The target was a secretion system C-terminal sorting domain-containing protein from Flavobacteriaceae.

Target sequence: MIFSGTLGTNTQSESQFAVYPNPASKGYVNITSKVAGAKNVSIFDVLGKQVVKTTLIGDRLDISKLNSGVYIVKIEQGKTSTTKKLVVK

Starting antibody Fv, numbered sequentially along each chain: VH: QVQLVQSGGEVKKPGASVKVSCKASGYTFNIYYVSWVRQAPGQGLEWMGWIIVMLDATNYEQKFQGRVTMTTDTSTGTAYMELRSLTSDDTAVYYCARGNGTDDNLLLRRLMKVWGQGTTVTVSS VL: DIQLTQSPDSLAVSLGERATINCKSSQSLYDSDYGVNLLAWYQQKPGQPPKLLIYWASTRASGVPDRFSGSGSGTDFTLTISSLQAEDVAVYYCQQLGGASETFGGGTKVDIK

Folding the sequences together gives this model.
Amino acid sequence: MIFSGTLGTNTQSESQFAVYPNPASKGYVNITSKVAGAKNVSIFDVLGKQVVKTTLIGDRLDISKLNSGVYIVKIEQGKTSTTKKLVVK
Amino acid sequence: QVQLVQSGGEVKKPGASVKVSCKASGYTFNIYYVSWVRQAPGQGLEWMGWIIVMLDATNYEQKFQGRVTMTTDTSTGTAYMELRSLTSDDTAVYYCARGNGTDDNLLLRRLMKVWGQGTTVTVSS
Amino acid sequence: DIQLTQSPDSLAVSLGERATINCKSSQSLYDSDYGVNLLAWYQQKPGQPPKLLIYWASTRASGVPDRFSGSGSGTDFTLTISSLQAEDVAVYYCQQLGGASETFGGGTKVDIK
């Protein structure tokens, strides 16, 4: 028996990207992708102010200038876009 | 088009708590601000705070710090505002509001473009 | 903390005439990173939730008639209704988004004279 139903979700493709360590405590994070190539990375504070904007070629992103707190990381690669929580200690 | 539907009105006694729900007609695996605003009878709008959906990061107006808790349930697309230790001064219509999820600029998502219908909370002895 | 003062508290304007509402902020609302003033205007008709009219001081929200306009910068802002219509009878609020708190002005009631 095949159950047919349309799942109308707005789920993004989170499994393509990983951000670690999170919490970050040593002034950097790794942002990895299942797809090779550069990633466009933006980081925002909780008031929506952009505090980082870069094209990341490797995986390691310097965040040593960020104050401790909660941040929003937007990662774009090709047509895939993902938003993740980042905690900086 | 997103619609926000709030829970029904409530009558409470002083010292009780109230928890108001705010359900979006659609939901996304994305970041939205849900703001809470109240309006006492015959009075202006009073900002209570916001919560960022998926992050559970909150920002409360100082007046409510310690008495308010804002939460979300991303599986149902529902936001909640709980106000504790109620007094008659808390009698008001409570609104939820959010920005439009189509904006790439997170500052634009802080705007209150869509409002719920309001939930009347009456606190009387 | 940022305080907003609206003036006048109320006004009566003849149909078709101009209505002008002022909002003054205790601190500048200009955000130099984004080049905008972090101020919004809302309309609230009796028995209804508020409706966004203007954001970033001067940008009209979608579906808002062009008789509504916003102007000003820094600390001094104005909402103008160029030709008042019967359906514009409402209370109007400014809101600042310049700080973590996103407070509202006290409101201005607009009636037909």
């Amino acid at each position: 028996m095949i159950f047919s139903g349309t799942l109308g979700t707005n789920t993004q493709s989170e499994s393509q990207f990983a951000v670690y360590p999170n919490p970050a405590s040593k002034g950097y994070v790794n942002i990895t992708s299942k797809v090779a190539g550069a990633k466009n990375v933006s980081i925002f504070d909780v008031l929506g102010k952009q505090v980082v904007k870069t094209t990341l070629i490797g995986d390691r992103l310097d965040i040593s200038k960020l104050n401790s707190g909660v941040y929003i990381v937007k990662i774009e690669q090709g047509k895939t876009s993902t938003t993740k929580k980042l905690v900086v200690k | 088009q997103v619609q926000l539907v709030q829970s029904g009105g409530e009558v409470k006694k002083p010292g009780a708590s109230v928890k108001v729900s705010c359900k979006a007609s659609g939901y996304t695996f994305n970041i939205y601000y849900v703001s809470w605003v109240r309006q006492a009878p015959g009075q202006g709008l009073e900002w209570m705070g916001w919560i960022i959906v998926m992050l559970d990061a909150t920002n409360y107006e100082q007046k409510f710090q310690g008495r308010v808790t804002m939460t979300t349930d991303t599986s149902t697309g529902t936001a909640y505002m709980e106000l504790r230790s109620l007094t008659s001064d808390d009698t008001a219509v409570y609104y939820c509001a959010r920005g439009n999820g189509t904006d790439d600029n997170l500052l634009l998502r802080r705007l209150m473009k869509v409002w719920g219908q309001g939930t009347t909370v009456t606190v009387s002895s | 903390d940022i305080q907003l003062t609206q003036s006048p508290d109320s006004l009566a304007v003849s149909l078709g005439e101009r209505a002008t509402i002022n909002c003054k902020s205790s601190q500048s609302l200009y955000d130099s990173d984004y080049g905008v003033n972090l101020l919004a205007w809302y309309q609230q008709k009796p028995g209804q939730p508020p409706k966004l009219l203007i954001y970033w001081a001067s940008t009209r929200a979608s579906g808002v008639p062009d008789r509504f306009s916003g102007s000003g910068s820094g600390t001094d802002f104005t909402l103008t209704i160029s030709s008042l219509q019967a359906e514009d009878v409402a209370v109007y609020y400014c809101q600042q988004l310049g700080g973590a708190s996103e407070t509202f002005g006290g409101g201005t009631k607009v009636d037909i004279k």

Every structure and every change in binding described here came from a computer model's predictions, and none was observed in an experiment.

## Heavy-chain position 27, phenylalanine

We begin in CDR-H1, with heavy-chain Y to F at position 27. This edit was predicted to be neutral. The tyrosine had no lasting contact with the target, so removing its hydroxyl put no obvious interaction at risk. The variant could not be placed on the target with confidence, however, so we cannot say what the phenylalanine did. The starting design remained the running best.

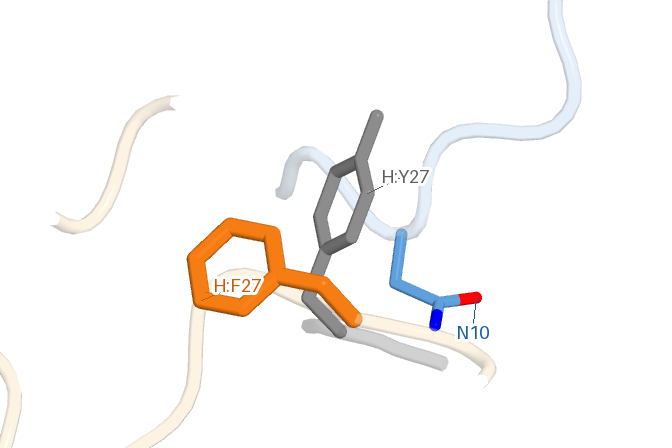
Heavy-chain Y to F at position 27 near target N10, with the variant laid onto the earlier pose, the old side chain gray, the new one orange and the target blue. In every panel, a dashed line is a polar contact in that particular model; the text follows the consensus of the predictions, so the two can differ.

## Heavy-chain position 27, alanine

Now take away the whole ring, with heavy-chain Y to A at position 27. That was predicted to be harmless. The pose shifted, but alanine, like tyrosine, made no stable contact with the target. Together, these variants suggested that the interface depended little on this side chain, and the running best kept its tyrosine.

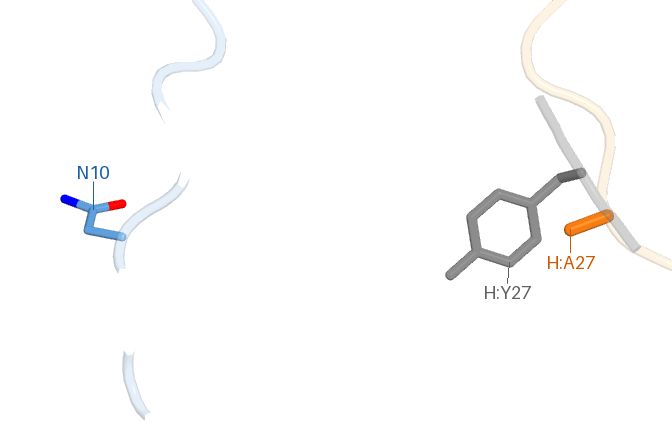
Heavy-chain Y to A at position 27, shown with target N10.

## Light-chain position 34

Over in CDR-L1, the edit was light-chain Y to W at position 34. The modelled interaction stayed about as strong. The tyrosine had rested against target K49 and formed hydrogen bonds to the backbone of target G48 and Q50. Tryptophan also offers an aromatic face and a hydrogen-bond donor, so it might have done similar work, but its pose was too uncertain to tell. The edit was not kept.

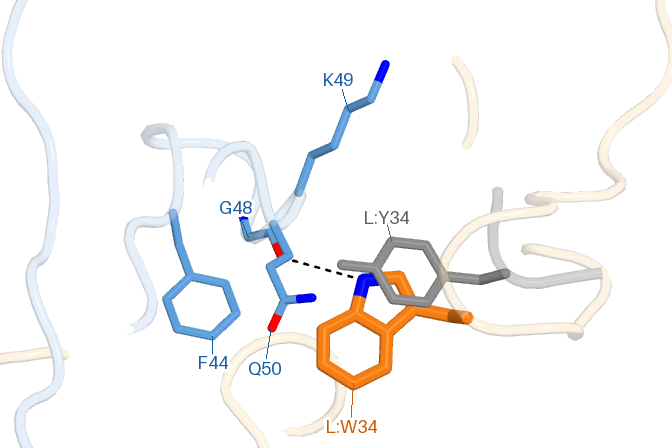
Light-chain Y to W at position 34, shown with target F44, G48, K49 and Q50.

## Heavy-chain position 55, tyrosine

In CDR-H2 came heavy-chain L to Y at position 55, which was expected to hurt binding. The leucine had lain against target I72 and K85, with its backbone hydrogen-bonded to K85. A bulkier, more rigid side chain may have fitted that surface poorly. This is only an inference, since the variant had no reliable pose. Leucine stayed.

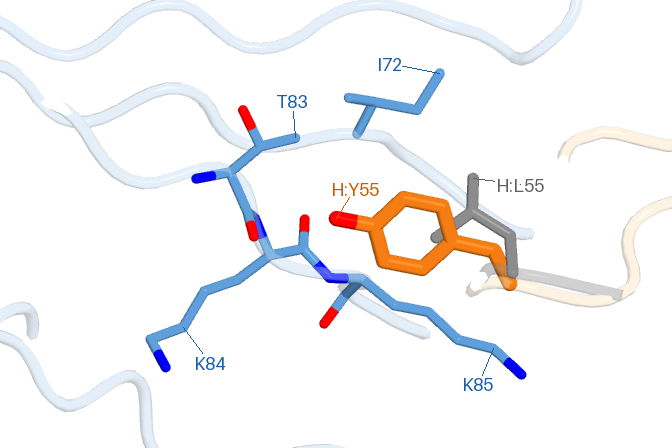
Heavy-chain L to Y at position 55, with the variant laid onto the earlier pose beside target I72, T83, K84 and K85.

## Light-chain position 38, tyrosine

Back in CDR-L1, we have light-chain L to Y at position 38. Here the modelled interaction got stronger. The leucine had made no consistent contact, whereas the tyrosine reached target K49. Remember that lysine has a long hydrocarbon stem as well as a charged tip, and tyrosine, with its ring and polar end, can suit both.

The pose moved too. Heavy-chain L107 gained contact with target K49, while light-chain Y34 lost its hydrogen bond to target G48. Enclosing the lysine more fully plausibly outweighed that loss. This variant became the running best.

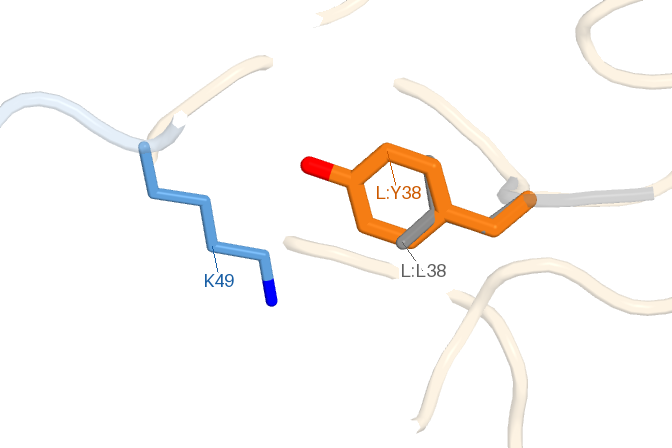
Light-chain L to Y at position 38 beside target K49, with the old binder laid onto the new pose.

## Heavy-chain position 107, tyrosine

What about a tyrosine in CDR-H3? Heavy-chain L to Y at position 107 was predicted to be deleterious. The leucine had sat against target G48 and K49. Glycine has no side chain, so its neighbours can come very close to the backbone, and a large ring may have crowded that approach. With no trustworthy pose for the variant, that remained a guess. The running best was unchanged.

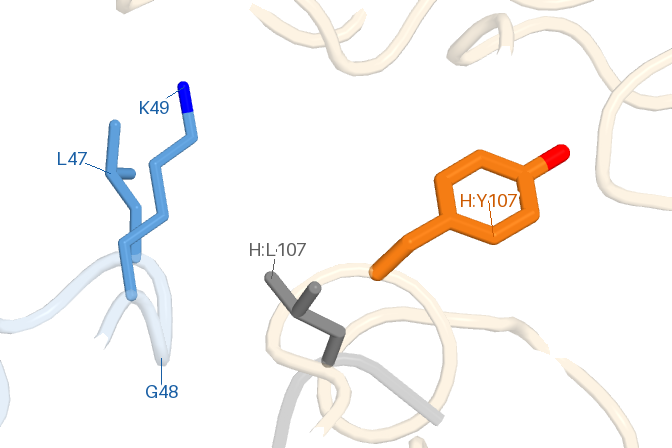
Heavy-chain L to Y at position 107, with the variant laid onto the earlier pose beside target L47, G48 and K49.

## Heavy-chain position 57

Returning to CDR-H2, consider heavy-chain A to I at position 57. This was expected to help. Alanine had only grazed target V70, while isoleucine settled against both V70 and K85. The larger hydrophobic side chain probably covered surface that a methyl group could not reach.

There was a trade as the pose adjusted. Heavy-chain Y33 and I52 no longer nestled against target V46, and heavy-chain L55 no longer leaned on target K85. Even so, I57 joined light-chain Y38 in the running best.

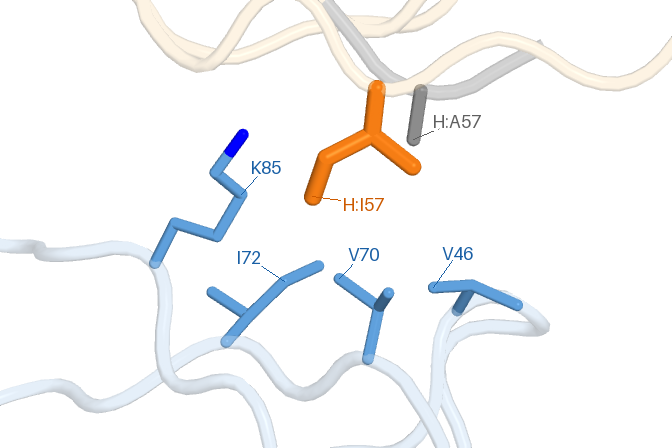
Heavy-chain A to I at position 57, shown with target V46, V70, I72 and K85.

## Light-chain position 38, glutamate

Next was light-chain Y to E at position 38, and the modelled interaction got much weaker. The tyrosine had been in contact with target K49, so you might expect a negative charge to do well. But the pose shifted, and the glutamate found no stable partner on the target. An opposite charge needs suitable geometry to form a salt bridge, and here the tyrosine's contact seems to have been given up for nothing. Y38 was retained.

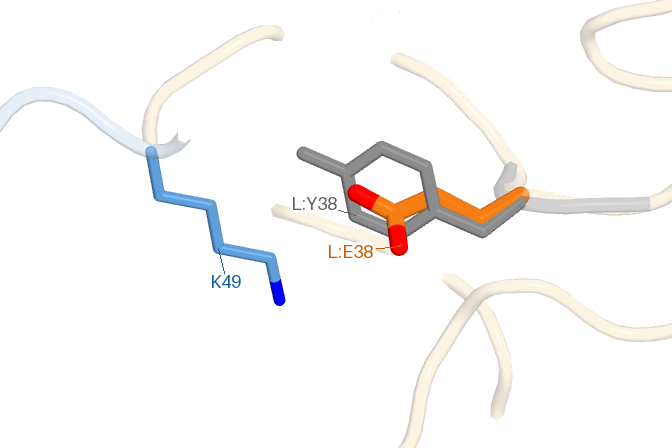
Light-chain Y to E at position 38 near target K49, with the old binder laid onto the new pose.

## Heavy-chain position 107, valine

With heavy-chain L to V at position 107, the variant was about level with the running best by the score. Despite a shift in pose, valine touched target G48 and K49 just as leucine had. Set beside the tyrosine result, this suggested that the site accepted a compact aliphatic group more readily than a large ring. Leucine was carried forward.

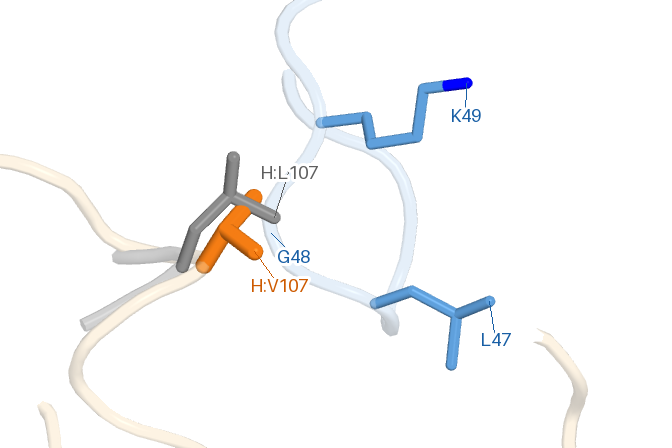
Heavy-chain L to V at position 107, shown with target L47, G48 and K49.

## Light-chain positions 34 and 38

This variant combined light-chain Y to K at position 34 with Y to F at position 38. The pair was expected to hurt binding. Both tyrosines had lain against target K49, and Y34 had also hydrogen-bonded to the backbone of target Q50. In the shifted pose, neither replacement kept a stable contact.

The new lysine may have been repelled by the target's lysine, and phenylalanine lacked the hydroxyl. Because the edits came together, this variant could not divide the blame. Neither was kept.

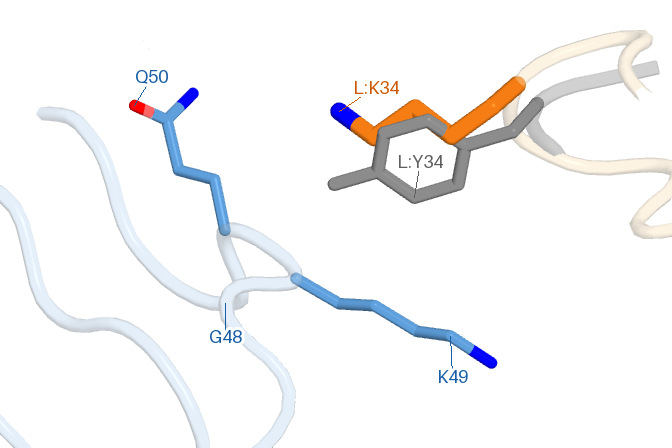
Light-chain Y to K at position 34, shown with target G48, K49 and Q50.

## Light-chain position 31

Staying in CDR-L1, light-chain D to T at position 31 was predicted to be strongly deleterious. In the running best, this aspartate formed a salt bridge with target K49. The uncharged threonine made no lasting contact. The pose changed, with light-chain D33 coming against that lysine and heavy-chain L107 leaving it.

Compare this with the glutamate at light-chain position 38. An acid's value appeared to depend on where it sat, and D31 was placed to meet the lysine's charge. It stayed.

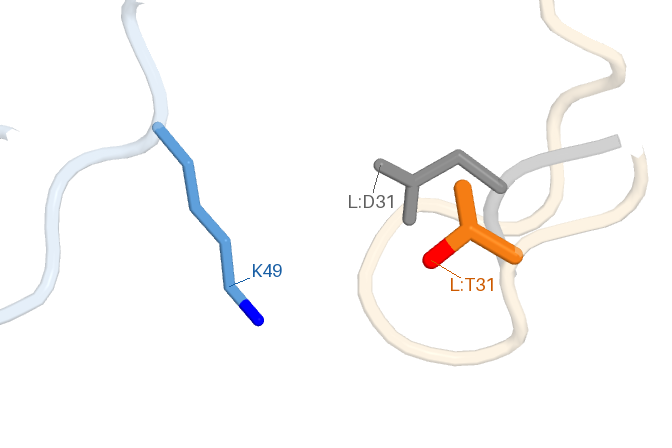
Light-chain D to T at position 31, shown with target K49.

## Heavy-chain position 103

In CDR-H3, heavy-chain D to E at position 103 kept the charge and added a methylene. It was predicted to be beneficial. Neither residue made a steady contact with the target, so there is no direct explanation.

The pose did shift. Heavy-chain Y33 regained its fit against target V46 and added a hydrogen bond to the backbone of target G48, while heavy-chain L107 lost touch with target K49. The edit may have acted indirectly, through the shape of the loop. E103 entered the running best.

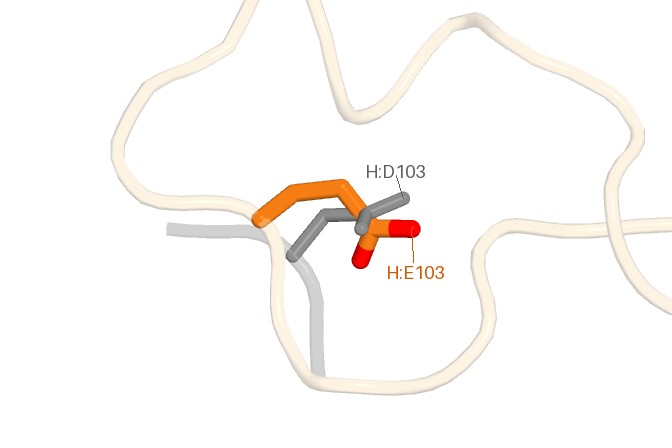
Heavy-chain D to E at position 103, with no target residue close enough to draw.

## Heavy-chain position 31

Then came heavy-chain I to P at position 31, in CDR-H1, which was predicted to be neutral. Isoleucine had rested on target T83, and proline did the same. A modest nonpolar surface seemed to be enough here, even with proline's restricted backbone. The running best kept isoleucine.

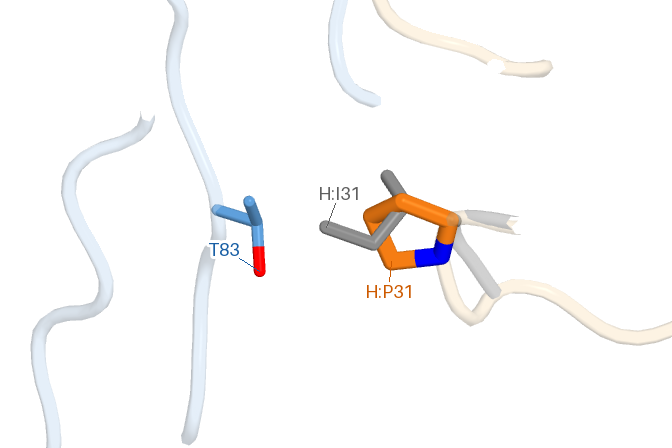
Heavy-chain I to P at position 31 beside target T83, with the old binder laid onto the new pose.

## Heavy-chain positions 30 and 104

Here the heavy chain received N to D at position 30, in CDR-H1, and D to P at position 104, in CDR-H3. The variant was superior by the score. Neither position held a stable contact before or after, so the contacts did not explain the gain.

Proline might have stiffened its loop, and the relocated negative charge might have suited a target surface rich in lysine. Neither edit was tested alone, so neither can claim the credit. Both went into the running best.

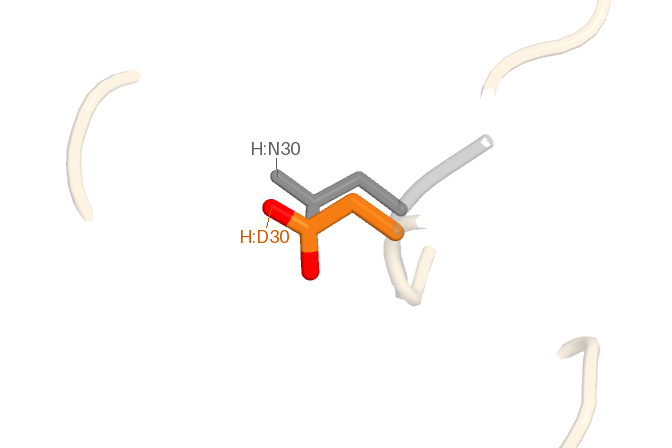
Heavy-chain N to D at position 30, with no target residue near enough to show.

## Heavy-chain position 55, aspartate

Heavy-chain L to D at position 55 was expected to hurt binding badly. By this stage the leucine lay across target I72, T83 and K84. In the altered pose, aspartate touched only target K85, without forming a salt bridge. A new backbone hydrogen bond between heavy-chain L107 and target G48 did not make up the difference.

With tyrosine also unfavourable, this site appeared to prefer leucine's combination of size and nonpolar character, despite the nearby lysines. L55 was retained.

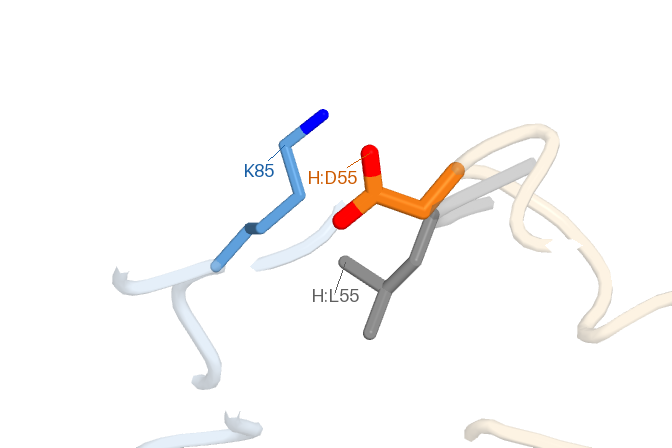
Heavy-chain L to D at position 55 beside target K85, with the old binder laid onto the new pose.

## Light-chain position 38, phenylalanine

Light-chain Y to F at position 38, this time on its own, gave a variant that was inferior by the score. Tyrosine had contacted target K49, and phenylalanine held no stable contact. As the pose moved, heavy-chain D30 gained a salt bridge with target K74 and a hydrogen bond to target T83, and heavy-chain I57 reached target V46. Heavy-chain Y33 lost its hydrogen bond to target G48.

Those new contacts did not rescue the prediction. A ring alone was apparently insufficient, and the hydroxyl seemed to matter, although no hydrogen bond from it was identified. Y38 stayed.

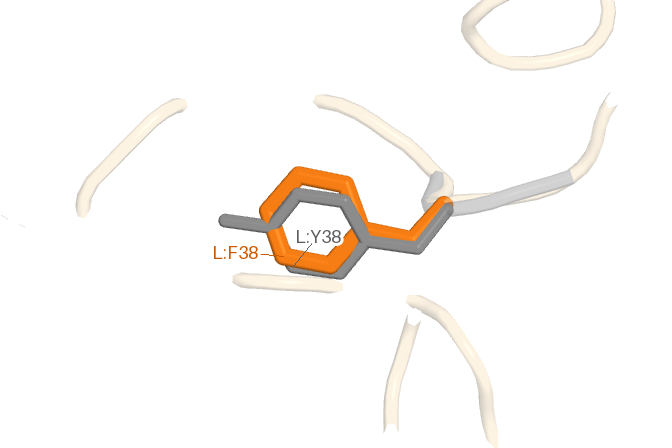
Light-chain Y to F at position 38, with the old binder laid onto the new pose and no target residue close enough to draw.

## The resulting design

The overall best carried light-chain Y38 together with heavy-chain D30, I57, E103 and P104. It was far superior to the starting design by the score, and its interface was modelled with confidence.

Its sequence was: VH: QVQLVQSGGEVKKPGASVKVSCKASGYTFDIYYVSWVRQAPGQGLEWMGWIIVMLDITNYEQKFQGRVTMTTDTSTGTAYMELRSLTSDDTAVYYCARGNGTEPNLLLRRLMKVWGQGTTVTVSS VL: DIQLTQSPDSLAVSLGERATINCKSSQSLYDSDYGVNYLAWYQQKPGQPPKLLIYWASTRASGVPDRFSGSGSGTDFTLTISSLQAEDVAVYYCQQLGGASETFGGGTKVDIK

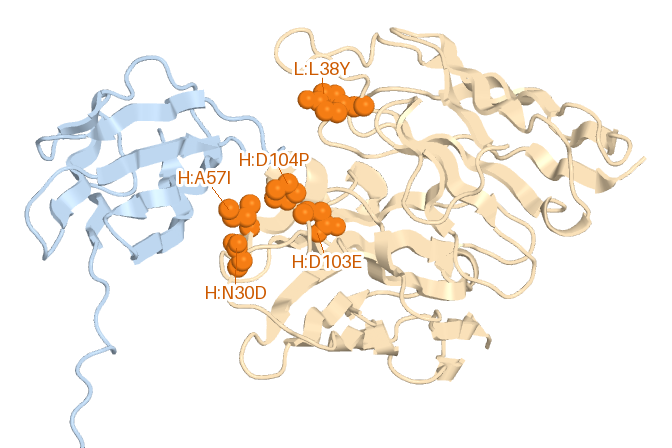
The whole final complex, with the target pale blue, the binder pale orange and the side chains that differ from the start as orange spheres.

## What this target wants

So what did the predictions favor? On the target's loop, they favored surrounding K49 with an acid at light-chain position 31 and tyrosines at light-chain positions 34 and 38, with tryptophan apparently tolerated at 34. Heavy-chain Y33 and R110 and light-chain Y34 supplied hydrogen bonds to that loop's backbone, while heavy-chain Y33 and W50 covered target V46.

On the target's strands, they favored nonpolar side chains of moderate size: heavy-chain L55 over I72, T83 and K84, heavy-chain I57 over V70 and K85, and isoleucine or proline at heavy-chain position 31 over T83. Heavy-chain L106 covered target F44, G48 and I72, though it was never varied, and neither were heavy-chain Y33, W50 and R110. Positions without direct contact, such as heavy-chain 103, could also improve the prediction.

The predictions argued against tyrosine at heavy-chain positions 55 and 107, against losing the acid at light-chain position 31, and against trading light-chain Y38 for phenylalanine. They also warned against adding an acid simply because a lysine is near. At heavy-chain position 55 and light-chain position 38, doing so displaced a well-fitting side chain, formed no salt bridge and sharply weakened the modelled binding.